# Reading a nanobody interface on a Pseudomonas membrane protein

The binder covers a patch of helices and loops on an integral membrane protein from Pseudomonas, where hydrophobic side chains lie among positively charged ones.

Target sequence: MPLSVVAPAGAQTLLCSVEIQADAPWCPTAVMLTAGQRYFFRASGHWRDWNELHDVNGAAVPKLAPFKRLIRCKAADAEWFTLIGAIDKDRQSYFAIGDGSRWPAGWVAPASGQLRCFANDVRLLYCNNHGAITLQVWS

Starting nanobody: QVQLVESGGGLVQPGGSLRLSCAASRSTFSNLLVGWYRQAPGKERESVASHSNDDSTYYADSVKGRFTISRDNAKNTVYLQMNSLKPEDTAVYYCTTFDVRRSEVSWGQGTQVTVSS

Predicted structure:
């Protein structure tokens, strides 16, 4: 599904449009975050672990429920294959992006650094992941 | 498929210790995610501990500091060392694995742990 070319309410500038690969534990973006600044996200597409297709919001995977506590981002609103953002590679900075709609008034960066993204998965399972999704970051 | 055999359950007094074992067959153990679940009478099954071979580990808050998950890859065995046992730890304990290369989940039959005063 194509992403909108119209800025989200409250945003003015498209900072990047980038593909985030499902099989990469860290996908860098060209976005250098500034602490205290507000950013907006739109993401769409589907990516896959082995045989199962997920959208960017992710989902429960009943077969893997016993191991859900080992996924990288443990936020209450994060599931398997939820699109996750991070600042640099700081494990304390993880936040759920999904399709961006959970941040309708924007997300305020708590620190400066490079925005990186990944599919929420157990670190050892990335080799079975396929596909990419599209992320736009606005300011 | 990985077959799992649990052992080490039994009756123990409060404050005591038990070590559960779960032996895996027909698998390269280094490619497994492993975990322990438990189910007490009348309660939902809950995760107790999980471990991946990259040393990522999870413990439920109710057991943290008292229980330790470990593995011995040479013996294809995962362990749950349970110390300072309490009556609320009474449950059937299940071993579970996920084989990364085959994308397969396996469960053991369970072993009973009873902590009685």
């Amino acid at each position: 599904m194509p992403l909108s070319v119209v800025a989200p309410a409250g945003a003015q500038t498209l900072l990047c449009s980038v593909e985030i690969q499902a099989d990469a534990p860290w996908c860098p973006t060209a976005v250098m975050l500034t602490a205290g600044q507000r950013y907006f996200f739109r993401a769409s597409g589907h990516w896959r672990d082995w045989n199962e297709l997920h959208d960017v919001n992710g989902a429960a995977v009943p077969k893997l429920a016993p191991f859900k506590r080992l996924i990288r981002c443990k936020a209450a609103d994060a599931e398997w294959f939820t699109l996750i953002g991070a600042i640099d590679k700081d494990r304390q900075s993880y936040f759920a992006i999904g399709d961006g709609s959970r941040w309708p008034a924007g997300w305020v960066a708590p620190a400066s650094g490079q925005l990186r993204c990944f599919a929420n998965d157990v670190r050892l399972l990335y080799c079975n992941n396929h596909g990419a999704i599209t992320l736009q970051v606005w300011s | 498929q990985v077959q799992l055999v649990e052992s080490g359950g039994g009756l123990v007094q409060p404050g005591g210790s038990l070590r559960l074992s779960c032996a895996a067959s027909r698998s390269t153990f280094s490619n497994l995610l492993v975990g322990w679940y438990r189910q007490a009478p009348g309660k939902e099954r809950e995760s107790v501990a999980s471990h991946s071979n990259d040393d990522s580990t999870y413990y439920a808050d109710s057991v943290k500091g008292r229980f330790t998950i470990s593995r011995d890859n040479a013996k294809n065995t995962v362990y749950l060392q349970m110390n300072s046992l309490k009556p609320e730890d009474t449950a059937v304990y299940y071993c579970t694995t996920f084989d990364v290369r085959r994308s397969e989940v396996s469960w053991g039959q369970g072993t009973q742990v009873t902590v009685s005063s």

All structures and binding outcomes here are computed, not measured. Each variant mutates the incumbent, the best nanobody so far, and is compared with it. Numbering is sequential along each chain and follows no antibody scheme.

## 1. p.Ser50Tyr

Would p.Ser50Tyr bind better or worse than the incumbent?

Prediction: Worse. Ser50 in CDR2 rests against target Leu70, while the tyrosine variant cannot be placed reliably. The ring may need more room than this spot offers.

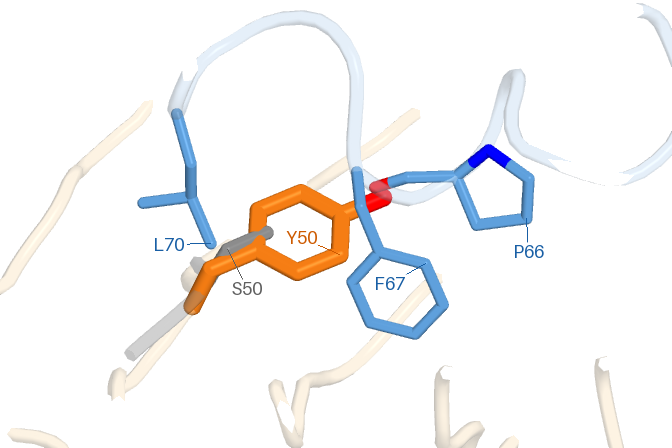
p.Ser50Tyr laid onto the incumbent's pose near target Pro66, Phe67 and Leu70, with the old side chain gray, the new one orange and target residues blue. Throughout, dashed lines are the polar contacts of just the one model drawn; the text follows the consensus of the predictions, so the two can differ.

## 2. p.Tyr58Leu

Is there a binding penalty from p.Tyr58Leu?

Prediction: Yes, a large one. Tyr58 in CDR2 lies against target Arg69 and hydrogen-bonds to it. Leucine's side chain cannot make that bond, which may contribute, and no dependable pose emerges.

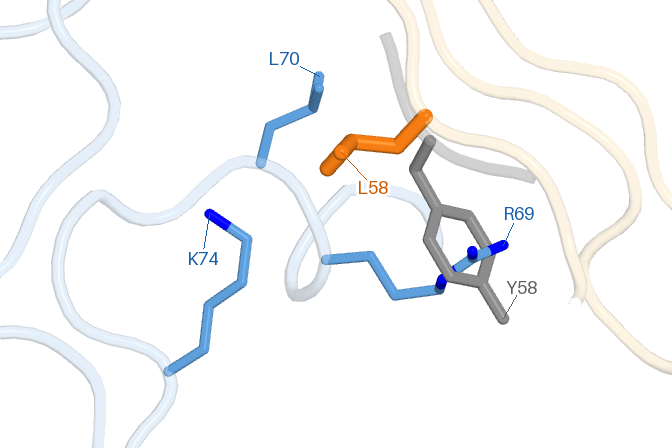
p.Tyr58Leu with target Arg69, Leu70 and Lys74.

## 3. p.Leu33Ile

Would dropping p.Leu33Ile mean missing a better binder?

Prediction: No, binding declines sharply. Leu33 in CDR1 nestles against target Phe67 and Val122. Isoleucine is equally large but branches nearer the backbone, and the pose becomes uncertain, suggesting that shape matters here.

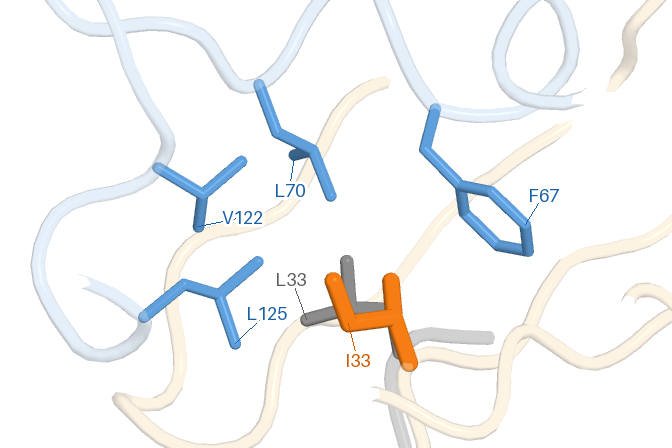
p.Leu33Ile with target Phe67, Leu70, Val122 and Leu125.

## 4. p.Tyr58Gln

What happens to affinity with p.Tyr58Gln?

Prediction: It falls. Glutamine could in principle hydrogen-bond to target Arg69 as tyrosine does, yet the complex is not modelled convincingly. Polarity alone seems insufficient.

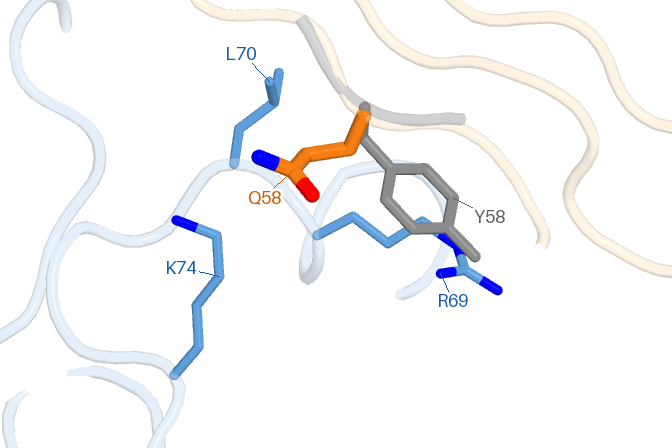
p.Tyr58Gln with target Arg69, Leu70 and Lys74.

## 5. p.Thr96Met

Does p.Thr96Met bind better or worse than the incumbent?

Prediction: Far worse. Thr96, at the base of CDR3, sits against target Phe67. Methionine leaves the pose unresolved, perhaps because its longer chain crowds that ring.

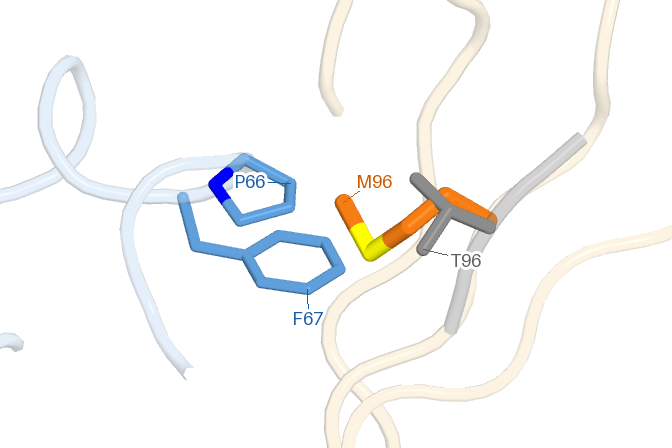
p.Thr96Met laid onto the incumbent's pose near target Pro66 and Phe67.

## 6. p.Arg102His

Does p.Arg102His carry a binding penalty?

Prediction: None, and no bonus either. Both side chains at this CDR3 position only graze target Trp50, so there is probably little to lose.

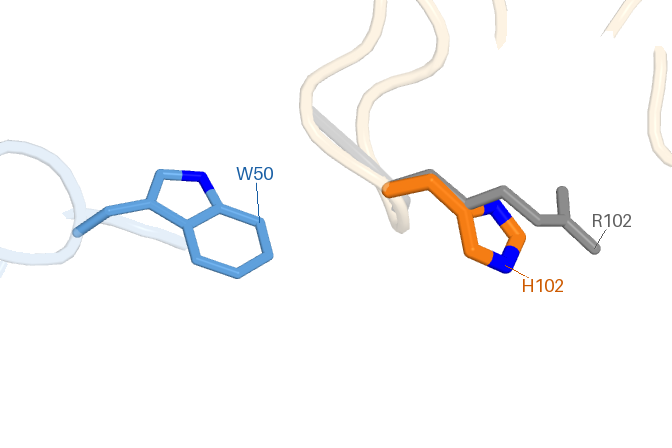
p.Arg102His with target Trp50.

## 7. p.Arg101Gln

Would leaving out p.Arg101Gln cost us a better binder?

Prediction: No, it binds about the same. Arginine and glutamine alike just brush target Trp50, and this CDR3 charge appears dispensable.

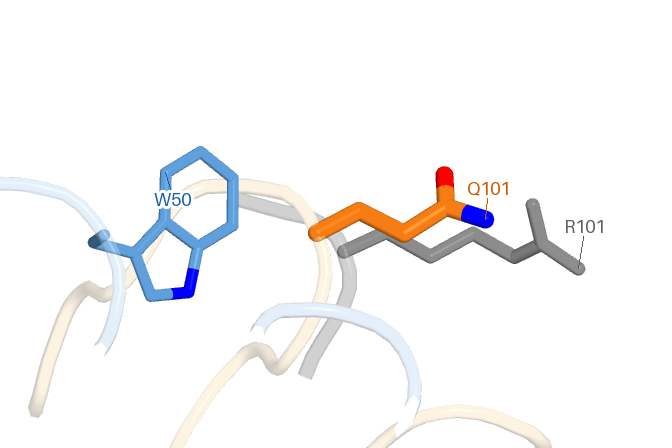
p.Arg101Gln with target Trp50.

## 8. p.Thr96Tyr

How does affinity respond to p.Thr96Tyr?

Prediction: It falls steeply. With a ring replacing the threonine beside target Phe67, no trustworthy pose is found. Together with methionine, this suggests a space suited to a small residue.

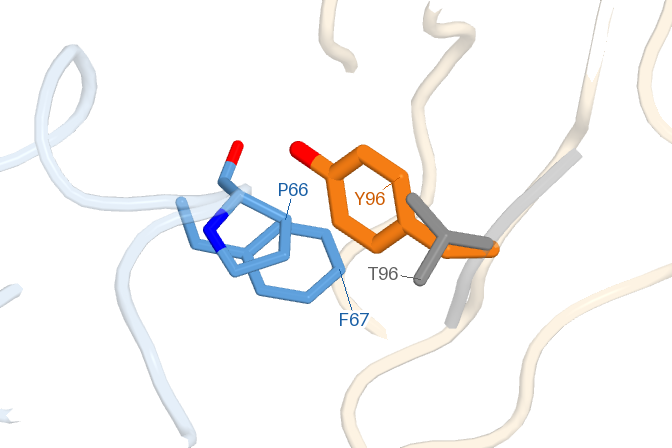
p.Thr96Tyr laid onto the incumbent's pose near target Pro66 and Phe67.

## 9. p.Ser52Ile

Is p.Ser52Ile a better or worse binder than the incumbent?

Prediction: Neither; about the same. Ser52 in CDR2 skims target Leu70, whereas isoleucine packs against target Leu70, Val122 and Leu124. Added hydrophobic contact does not guarantee a gain.

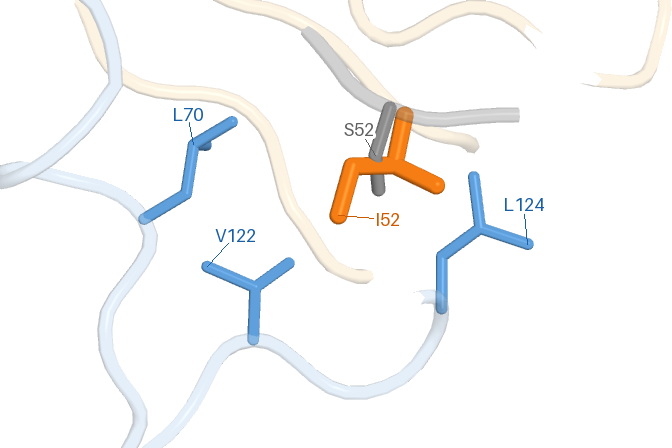
p.Ser52Ile with target Leu70, Val122 and Leu124.

## 10. p.Ser56Asp

Any binding penalty from p.Ser56Asp?

Prediction: None; it is a bonus. Ser56 in CDR2 hardly reaches target Leu70, but aspartate forms salt bridges with target Arg91 and Arg123. The binder's framework Tyr37 also gains a hydrogen bond to the backbone of target Pro66. Charge pairing is the likely benefit, and this variant becomes the incumbent.

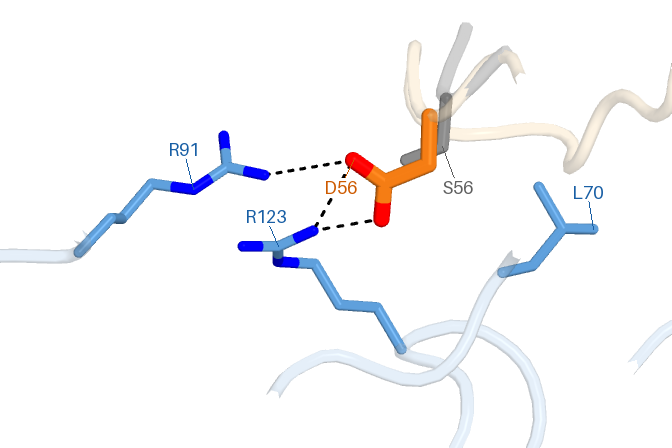
p.Ser56Asp with target Leu70, Arg91 and Arg123.

## 11. p.Leu33Trp

Would skipping p.Leu33Trp mean overlooking a better binder?

Prediction: No, binding is much weaker. The incumbent's Leu33 now fits against target Phe67, Val122, Leu124 and Leu125. Tryptophan, like isoleucine, yields no credible pose, so this hydrophobic cluster seems selective for leucine's size and shape.

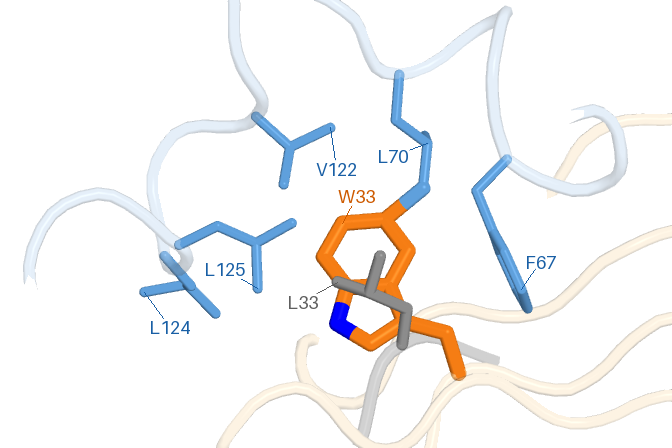
p.Leu33Trp with target Phe67, Leu70, Val122, Leu124 and Leu125.

## 12. p.Val105Leu

What does p.Val105Leu do to affinity?

Prediction: Affinity rises. Val105 in CDR3 leans on target Lys63, and the longer leucine also reaches target Pro66 and Phe67. Binder Phe98 gains contact with Lys63, while binder Ser103 loses its backbone hydrogen bond to that lysine. Fuller packing plausibly outweighs the loss. The new incumbent carries Asp56 and Leu105.

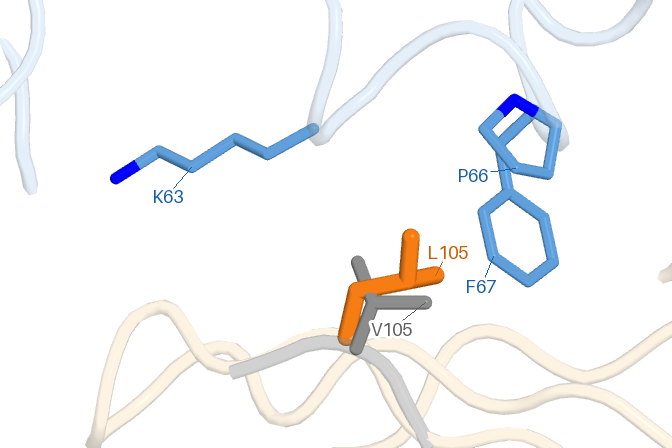
p.Val105Leu with target Lys63, Pro66 and Phe67.

## 13. p.Tyr58Asp

Would p.Tyr58Asp bind better or worse than the incumbent?

Prediction: About the same. Aspartate stays against target Arg69 and replaces tyrosine's hydrogen bond with a salt bridge, while the backbone of binder Tyr59 gains a hydrogen bond to that arginine. Charge may compensate for the missing ring in a way leucine and glutamine cannot. Tyr58 stays.

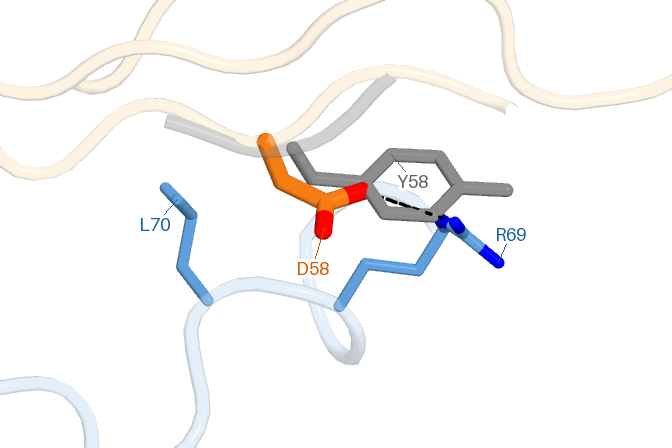
p.Tyr58Asp with target Arg69 and Leu70.

## 14. p.Ser30Arg

Is binding penalized by p.Ser30Arg?

Prediction: No, nor is it helped. Neither residue at this CDR1 position makes lasting contact with the target, which probably explains the indifference.

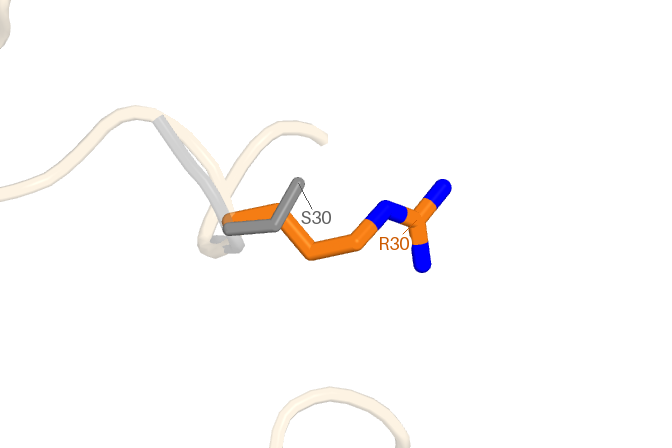
p.Ser30Arg, with no target residue close enough to draw.

## 15. p.Phe98Arg

If p.Phe98Arg were set aside, would a better binder be missed?

Prediction: No, binding drops heavily. Phe98 in CDR3 lies against target Lys63, Leu64, Phe67 and Leu125. Arginine keeps the hydrophobic neighbors but loses Lys63, and binder Ser103 loses its remaining hydrogen bond to that lysine. A positive charge is probably unwelcome in an oily site beside another positive charge.

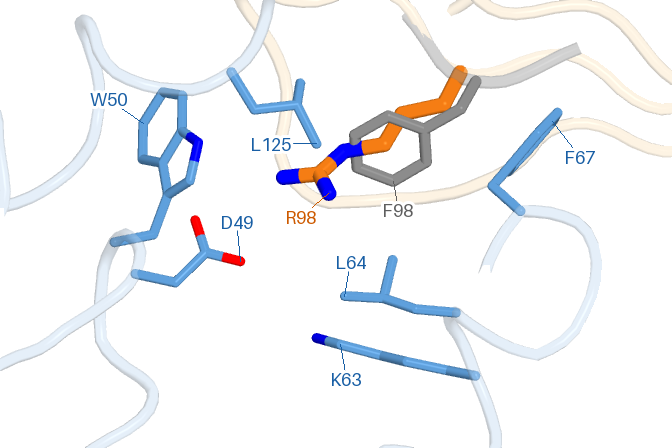
p.Phe98Arg with target Asp49, Trp50, Lys63, Leu64, Phe67 and Leu125.

## 16. p.Tyr58Gly

Where does affinity go with p.Tyr58Gly?

Prediction: Down. Glycine gives up tyrosine's hold on target Arg69, making only glancing contact with it and target Leu70. Binder Ser47 gains hydrogen bonds to Arg69 and the backbone of target Pro66, and the binder's Tyr59 backbone also bonds to Arg69. However, binder Tyr37 loses its bond to Pro66, and binder Leu105 its packing there. The new bonds apparently do not cover the losses.

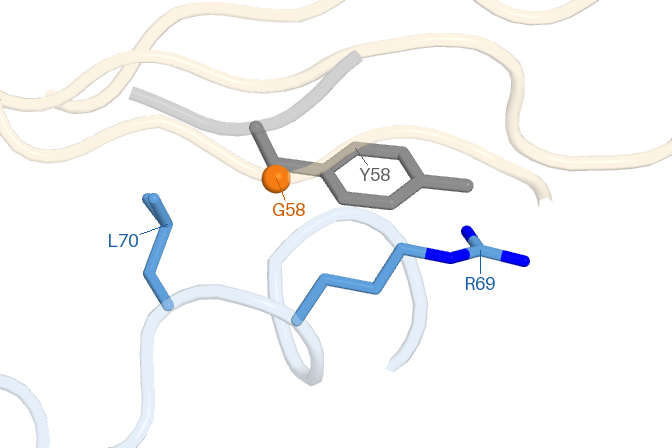
p.Tyr58Gly with target Arg69 and Leu70.

## 17. p.Ser52Gly

Does p.Ser52Gly bind better or worse than the incumbent?

Prediction: Better. Serine lightly touches target Leu70, and glycine just as lightly touches target Leu70 and Leu124, so the contacts do not explain the gain. Glycine's backbone freedom might help CDR2 settle. The mutation is kept.

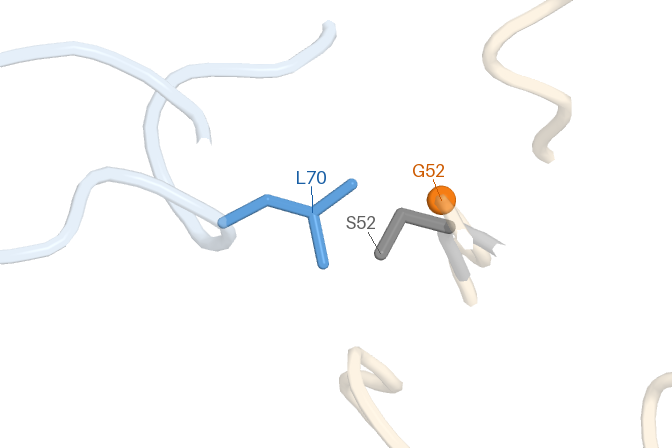
p.Ser52Gly with target Leu70.

## What this target wants from a binder

The best design overall is p.Ser52Gly + p.Ser56Asp + p.Val105Leu. It is predicted to bind far better than the starting nanobody, with a confidently modelled interface.

Final nanobody: QVQLVESGGGLVQPGGSLRLSCAASRSTFSNLLVGWYRQAPGKERESVASHGNDDDTYYADSVKGRFTISRDNAKNTVYLQMNSLKPEDTAVYYCTTFDVRRSELSWGQGTQVTVSS

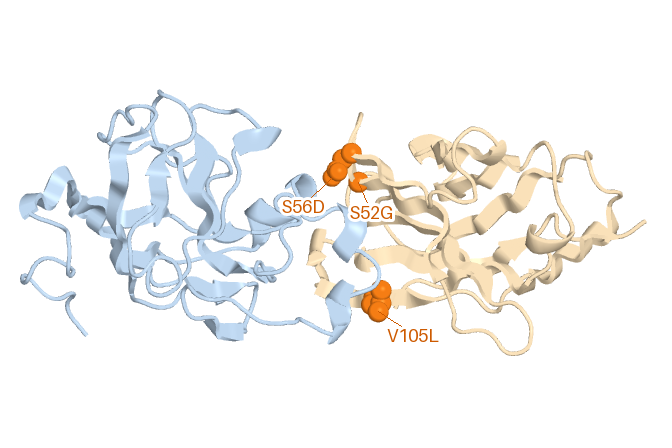
The final complex, with the target pale blue, the binder pale orange and side chains that differ from the start as orange spheres.

The predictions favor a closely fitted hydrophobic center. Binder Leu33 and the aromatic Phe98 cover target Phe67 and Leu125, a small Thr96 sits beside Phe67, and Leu105 rests on target Lys63 and Pro66. Binder Tyr37 and Trp107 at Pro66, Val100 at target Leu124, Leu125 and Asn128, and Ser103 at target Trp50 and Lys63 also contribute contacts, though their alternatives are untested.

In CDR2, the predictions favor partners for the target's arginines: aspartate at binder position 56, whose salt bridge to Arg123 persists in the final design, and tyrosine or aspartate at 58 for Arg69. Glycine is preferred at 52, while binder positions 30, 101 and 102 tolerate the mutations tried.

They weigh against bulky residues at binder positions 50 and 96, isoleucine or tryptophan at 33, arginine at 98, and leucine, glutamine or glycine at 58.